A phenylalanine lies one residue from the C terminus of the target, a BLUF domain-containing protein from Acinetobacter. That tail, a short helix and a nearby loop provide much of the site for a helical minibinder of 77 residues.

Target: MTFQLCYASKTTSPHHQILNDLRDILGEARDFNILHQVQGVLYFADEHFFQCLEGEEVIILHVLEKLHKDPRHHQIKLFRAGHVEQGHFSQWSMKYVRRNGKIQQYFESKGYKHFRPLSLDEQDIPTLLKLLYEIEQPEEFV

Starting binder: SEERRILNDFGDIVDLFSPNAEEIGELLRRFAKRPDPRIMREMRRAIEDWFNGKLSQEEIRERLEEIGEMIARALQQ

Backbone model:
């Protein structure tokens, strides 16, 4: 049993600062997650985040409080918060998934040209999580 | 190395802004095996101009596509 939280949000970063903010967010999340045995996935495209976090309920709810105070994003939409029998991302302190055609095709099948996670509802989330779990990418290009 | 940093920064910016991110990323991985110094200098300039706020969102997209085309031509020779 693990507590799972899924949400989407929109970046507040100016476009020339997005990469540095993203790197800071990812590094901070990985450091926290290693220390507190949290696992998850982060996808960023088209000025939007999607994130899933898994771990002990008290810890995940604390992270949610911090997310609401983080000025690097806004328009937070929660999809799921609750216990699941088995997590999807137990191998990663944070799996970072770069822009990917499988995610793009999923949104195109729903009528969106761009990544629009705020348009999803809760029933869409299992499919999105499966796609994010299955995508394999090198961490760096070289 | 500085070369590795340039390649990774360029790839990351492509992923953020290019509608052709997957195609350019594949070209970049092939290019990284034997980088052309002229193209590396163009990448470096684009990255520096980007981080220094000298390029609009449309301008960085155009630069990424131009460099992607340079890579594609270099890989076919």
């Amino acid at each position: 049993m693990t507590f799972q939280l899924c949400y989407a949000s929109k970046t507040t970063s100016p476009h020339h600062q997005i990469l540095n903010d993203l790197r800071d967010i990812l590094g901070e999340a990985r450091d926290f997650n290693i220390l507190h045995q949290v696992q998850g996935v982060l996808y960023f495209a088209d000025e939007h985040f999607f994130q899933c976090l898994e771990g002990e309920e008290v810890i995940i709810l604390h992270v949610l409080e911090k997310l609401h105070k983080d000025p690097r994003h806004h328009q937070i939409k929660l999809f799921r918060a609750g216990h699941v029998e088995q997590g999807h991302f137990s191998q990663w302190s944070m799996k970072y998934v770069r822009r990917n055609g499988k995610i793009q095709q999923y949104f195109e099948s729903k009528g969106y040209k761009h990544f629009r996670p705020l348009s999803l509802d809760e029933q869409d989330i299992p499919t999105l999580l499966k796609l994010l779990y299955e995508i394999e990418q090198p961490e760096e290009f070289v | 190395s500085e070369e590795r940093r340039i390649l990774n920064d360029f790839g990351d910016i492509v992923d953020l802004f290019s509608p052709n991110a997957e195609e350019i990323g594949e070209l970049l991985r092939r290019f990284a095996k034997r980088p052309d110094p002229r193209i590396m200098r163009e990448m470096r300039r684009a990255i520096e101009d980007w981080f220094n706020g000298k390029l609009s969102q449309e301008e960085i997209r155009e630069r990424l596509e131009e460099i992607g085309e340079m890579i594609a031509r270099a890989l076919q020779q």

Every structure and binding verdict here comes from prediction, with nothing measured. Mutations are always in the binder, and each mutant is built on and compared with the incumbent, the best design so far.

## Mutant 1

Leu16→Trp with Glu22→Leu has a strongly negative predicted binding outlook. Leu16, in the first helix, rests against the target's Ile18, Leu19 and Phe44, while Glu22 only grazes target Gly101. The mutant finds no reliable pose. Tryptophan may be too bulky for this hydrophobic patch, though the paired mutations share the blame. Both are dropped.

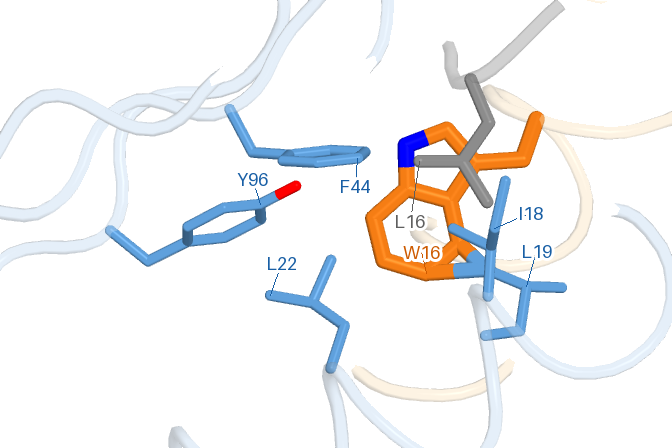
Leu16→Trp near target Ile18, Leu19 and Phe44, with the old side chain gray, the new one orange and target residues blue. Only one of the repeated predictions is pictured each time, with dashes for its possible hydrogen bonds; only those that persist from model to model count as bonds in the text.

## Mutant 2

Compared with the incumbent, the binder carrying Asp15→Ser shows a predicted gain in affinity. Serine gives up a salt bridge to the target's Arg98 and a backbone hydrogen bond to Arg99, but binder Asp12 now pairs with Arg98. A small neutral neighbour may let that aspartate serve the arginine better. Ser15 is carried forward.

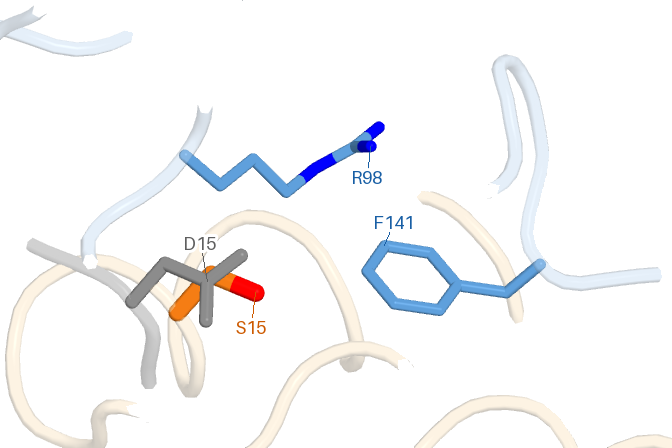
Asp15→Ser with target Arg98 and Phe141.

## Mutant 3

Predicted binding after Leu7→His and Arg29→Ala is far worse than the incumbent's. Both original residues lean on the target's Val142, and Arg29 also hydrogen-bonds to the backbone of Phe141. Neither replacement holds a contact, the pose shifts, and binder Arg4 and Asn8 lose their bonds to the tail. Either mutation could be responsible, and neither stays.

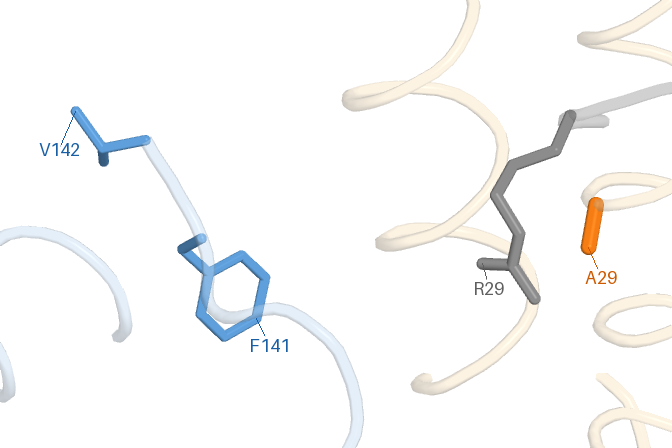
Arg29→Ala with target Phe141 and Val142.

## Mutant 4

Gly25→Asn helps binding in the prediction. Glycine, in the second helix, hardly reaches the target's Phe141, whereas asparagine lies against it. Binder Ser15 also gains a backbone hydrogen bond to target Arg99, although Pro19 loses its packing on that loop. Giving the aromatic ring a side chain to rest on plausibly explains the gain. This becomes the incumbent.

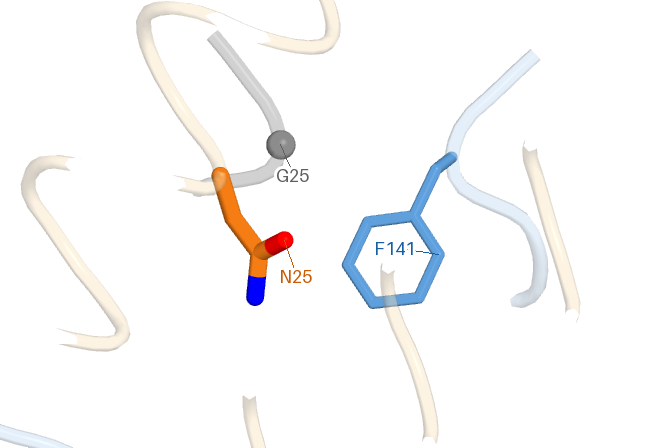
Gly25→Asn beside target Phe141, with the old binder laid onto the new pose.

## Mutant 5

The Arg4→Lys variant brings no predicted gain or loss. Lysine preserves the salt bridge to the target's Glu140 and the packing on Val142. It lacks arginine's hydrogen bond to the Val142 backbone, which appears dispensable. The incumbent stands.

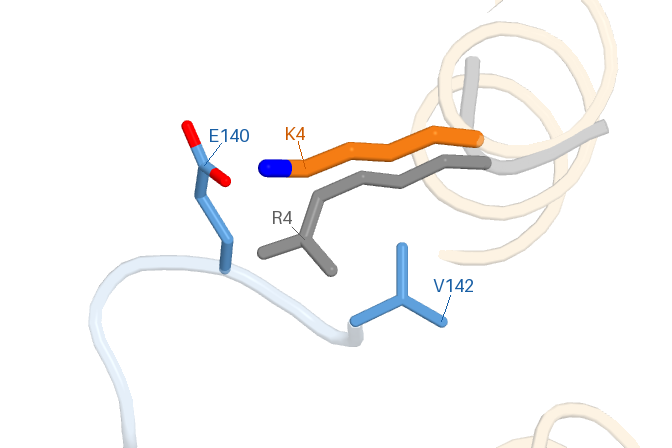
Arg4→Lys with target Glu140 and Val142.

## Mutant 6

Leu16→Met undermines the modelled interaction. Methionine meets the same target residues, Ile18, Leu19 and Phe44, and keeps the backbone bond to Arg99, so the contacts offer no explanation. A flexible, unbranched chain may fit the patch less snugly. Leucine stays.

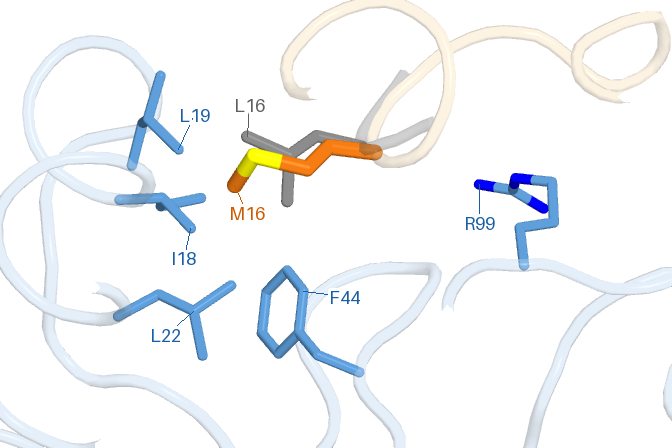
Leu16→Met with target Ile18, Leu19, Phe44 and Arg99.

## Mutant 7

For Ser15→Asp, the predicted outlook is strongly negative. Aspartate regains its salt bridge to the target's Arg98, but binder Asp12 loses its own, and binder Arg29 ends up close to the like-charged Arg98. Mirroring mutant 2, this suggests that it matters which acid holds the arginine. Serine is retained.

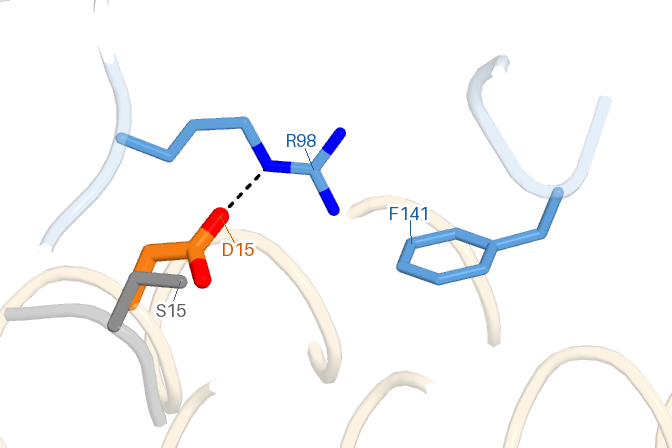
Ser15→Asp with target Arg98 and Phe141.

## Mutant 8

With Glu22→Asp, computed affinity matches the incumbent's. The shorter acid loses a hydrogen bond to the target's Asn100, yet still touches it and bonds to the Gly101 backbone. Either reach seems adequate for this polar loop. Glutamate remains.

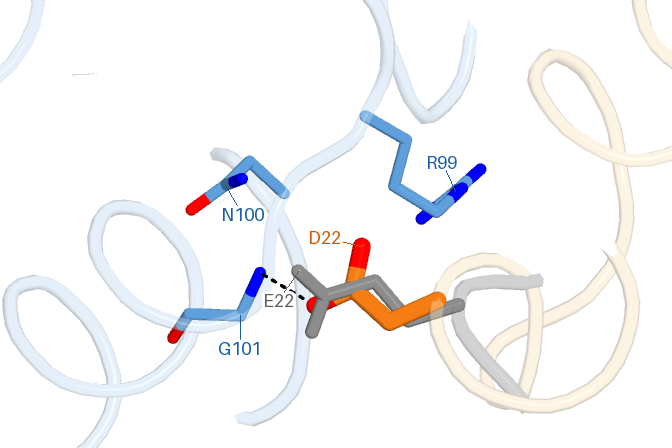
Glu22→Asp with target Asn100 and Gly101.

## Mutant 9

Binding after Ser15→Ala and Ser56→Gln is predicted to be much worse. Alanine keeps serine's contacts with the target's Arg98 and Arg99, and loop position 56 merely brushes target His15 before and after. The contacts leave the drop unexplained, and it cannot be pinned on the lost Ser15 hydroxyl alone. Both mutations are discarded.

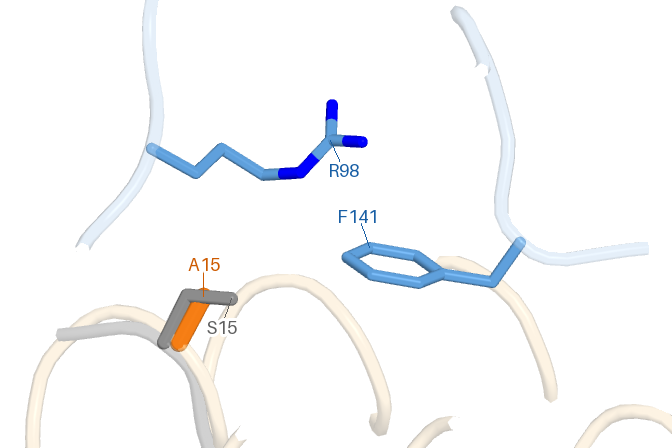
Ser15→Ala with target Arg98 and Phe141.

## Mutant 10

Together, Glu22→Leu and Leu28→Ile hurt predicted binding. Leucine cannot make glutamate's hydrogen bonds to the target's Asn100 and Gly101, and Ile28 scarcely reaches the Phe141 that Leu28 pressed against. Binder Asp12 also loses target Arg98, which now lies near binder Arg29. Any of these changes could contribute, and the pair is rejected.

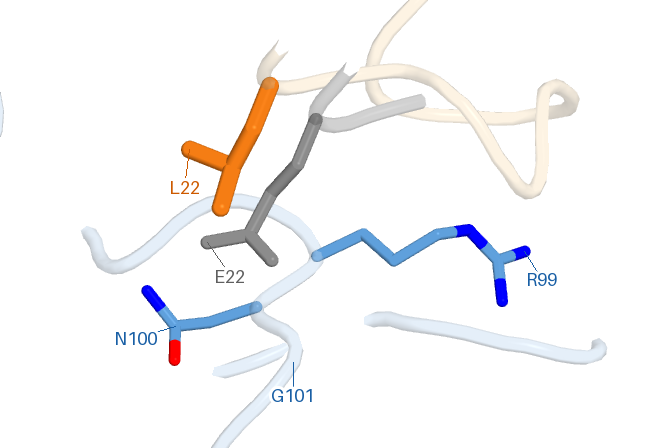
Glu22→Leu with target Asn100 and Gly101.

## Mutant 11

The Asp9→Asn variant is expected to bind no better and no worse. Its salt bridge to the target's Arg23 becomes a neutral hydrogen bond, so a polar partner seems sufficient at this spot on the first helix. The incumbent is unchanged.

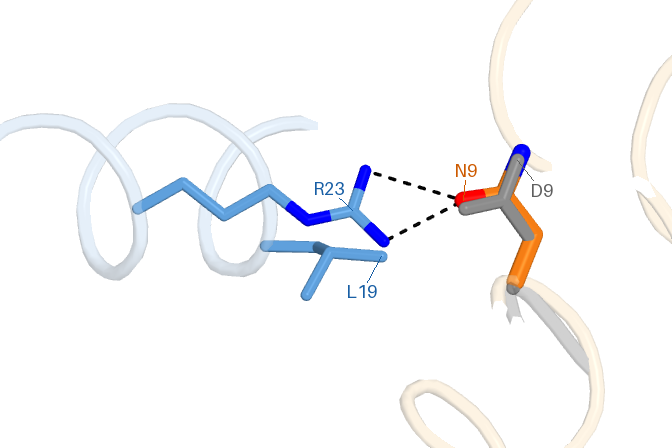
Asp9→Asn with target Leu19 and Arg23.

## Mutant 12

Leu16→Ile and Trp50→Tyr reinforce the predicted interaction. Isoleucine keeps leucine's contacts and adds the target's Leu22. In the third helix, tyrosine covers target His15, His16 and Leu19 as tryptophan did, but trades a hydrogen bond to His15 for bonds to the backbone of His15 and Leu19. Elsewhere, binder Gln57 bonds to target Glu47, while Glu22 lets go of Asn100. Fuller packing, the new hydroxyl or both may account for the gain. The pair is carried forward.

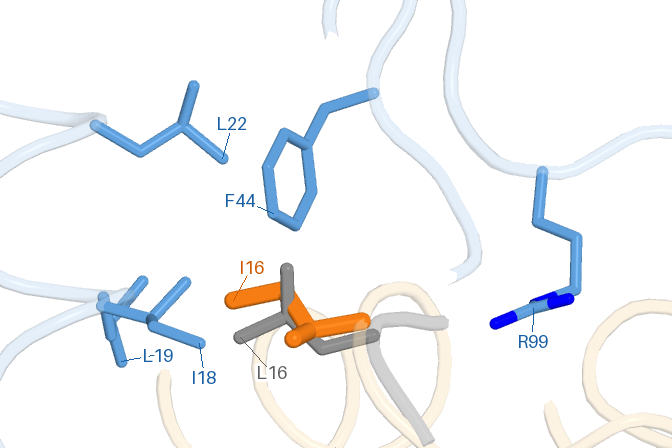
Leu16→Ile with target Ile18, Leu19, Leu22 and Phe44.

## Mutant 13

Pro19→Gln has a neutral predicted outlook. The loop proline only skims the target's Arg99 and Gln104, while glutamine hydrogen-bonds to Asp46 and His114. Such bonds may do little more than replace those to water. Proline stays.

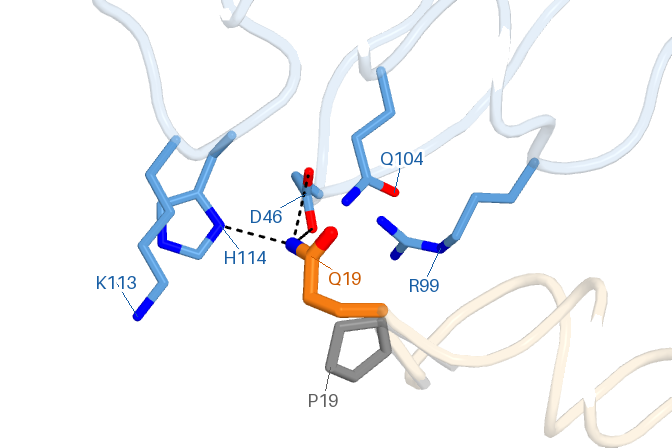
Pro19→Gln with target Asp46, Arg99, Gln104 and His114.

## Mutant 14

Against the incumbent, Gly53→Ser shows no change in predicted affinity. Serine packs and hydrogen-bonds with the target's His16, which the loop glycine hardly touches, but binder Gln57 loses its bond to target Glu47. The two effects may cancel, and the mutation is not kept.

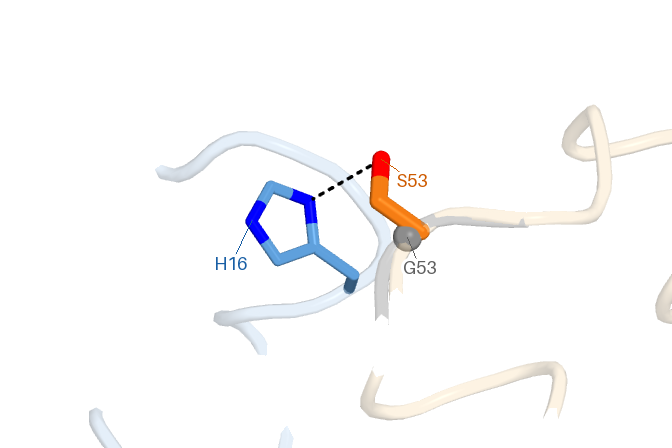
Gly53→Ser with target His16.

## Mutant 15

Modelled binding after Arg4→Met is on par with the incumbent's. Methionine still packs on the target's Val142 but forfeits the backbone bond and the Glu140 salt bridge. Even the positive charge appears optional. Arginine remains.

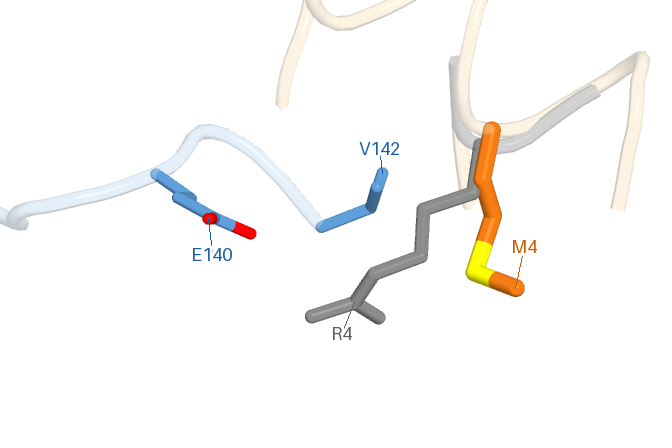
Arg4→Met with target Glu140 and Val142.

## Mutant 16

Arg4→Ile with Gly11→Val neither helps nor hurts predicted binding. Ile4 trades arginine's polar bonds for packing on the target's Phe141 as well as Val142. Val11 reaches target Arg98 and Phe141, where glycine offered almost nothing. Binder Leu7 moves from Val142 to Phe141, and Asn25 loses the ring. The tail contacts seem rearranged without net benefit, so neither mutation is adopted.

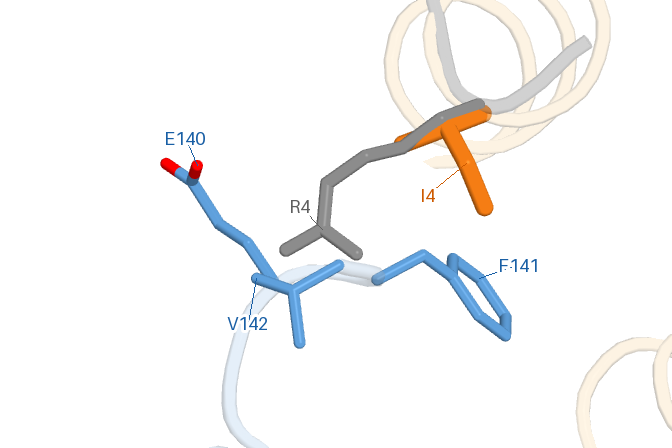
Arg4→Ile with target Glu140, Phe141 and Val142.

## Mutant 17

The Phe17→Met variant comes out even in predicted binding. At the end of the first helix, methionine holds the target's His15 but loses Ile18, and binder Ile13 slips off target Leu19. The ring appears nonessential, though the incumbent keeps it.

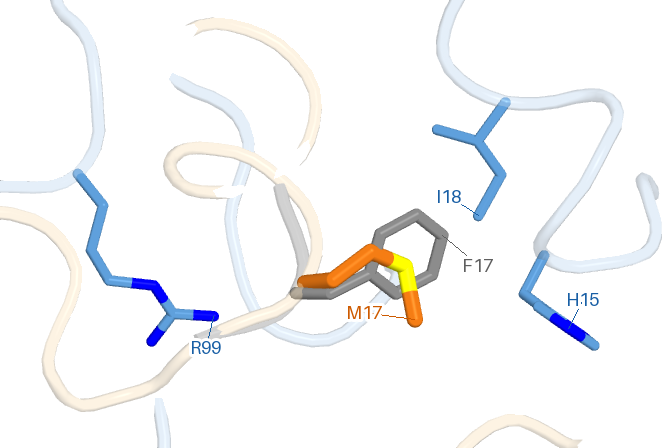
Phe17→Met with target His15 and Ile18.

## Mutant 18

Asp9→Ser leaves the computed interaction about as strong as before. Like asparagine, serine replaces the salt bridge to the target's Arg23 with a hydrogen bond, again suggesting that polarity suffices. Binder Arg29 stops packing on target Phe141 at no evident cost. Aspartate stays.

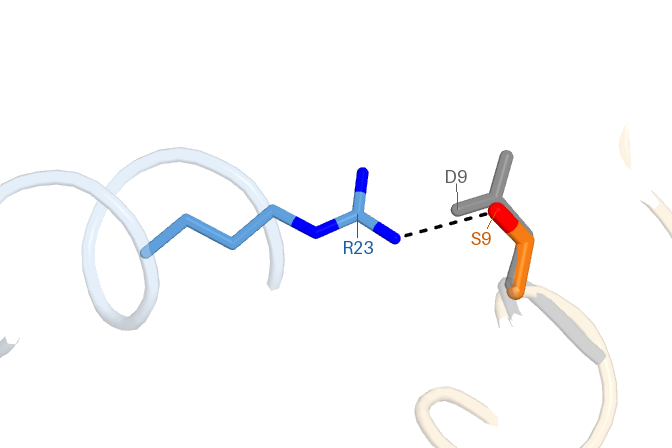
Asp9→Ser with target Arg23.

## Mutant 19

The predicted outlook for Leu7→Ile with Phe51→Tyr is neutral. Isoleucine takes over leucine's contact with the target's Val142, a conservative hydrophobic swap. Tyr51 loosens phenylalanine's packing on target Leu19, and its hydroxyl finds no steady partner. Neither mutation is kept.

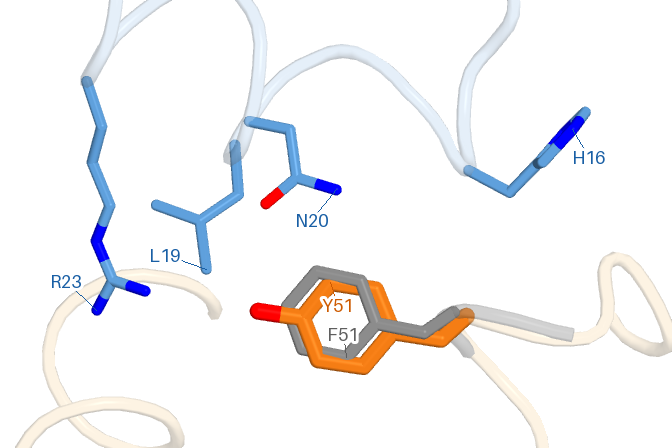
Phe51→Tyr with target His16, Leu19, Asn20 and Arg23.

## What the target wants

The best design is mutant 12, which carries Asp15→Ser, Leu16→Ile, Gly25→Asn and Trp50→Tyr. It has a confidently modelled interface and is predicted to bind far better than the start.

Final binder: SEERRILNDFGDIVSIFSPNAEEINELLRRFAKRPDPRIMREMRRAIEDYFNGKLSQEEIRERLEEIGEMIARALQQ

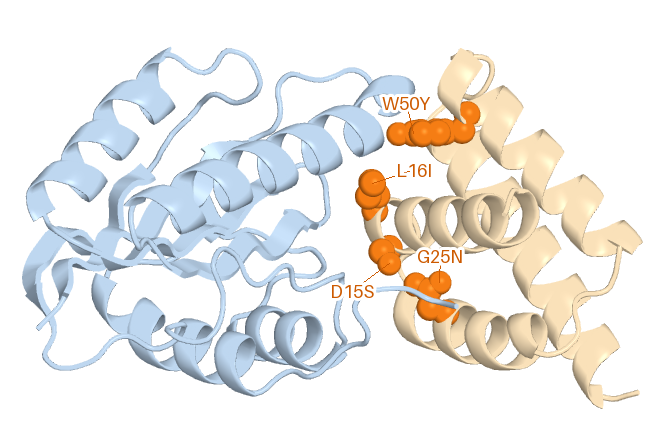
The whole final complex, with the target pale blue, the binder pale orange and side chains that differ from the start as orange spheres.

The predictions favor a branched aliphatic residue at binder position 16, against the target's Ile18, Leu19, Leu22 and Phe44. Isoleucine there does best in partnership with Tyr50, which bonds to the backbone of the target helix. They also favor serine at binder 15, leaving Asp12 to pair with the target's Arg23 and Arg98. At the tail, they favor binder Asn25 and Leu28 against target Phe141, with Arg29 alongside and an aliphatic residue at 7 against Val142. Either acid at binder 22 suits the backbone of target Gly101.

Binder position 4 accepts long basic or hydrophobic side chains, and 9 accepts small polar ones. Extra hydrogen bonds from loop positions 19 and 53 bring no predicted benefit.

The clearest things to avoid in the binder are aspartate at 15 and methionine at 16. Trp16, Leu22, Ile28, His7, Ala29, Ala15 and Gln56 are suspect too, although each appears only in paired mutations predicted to weaken binding.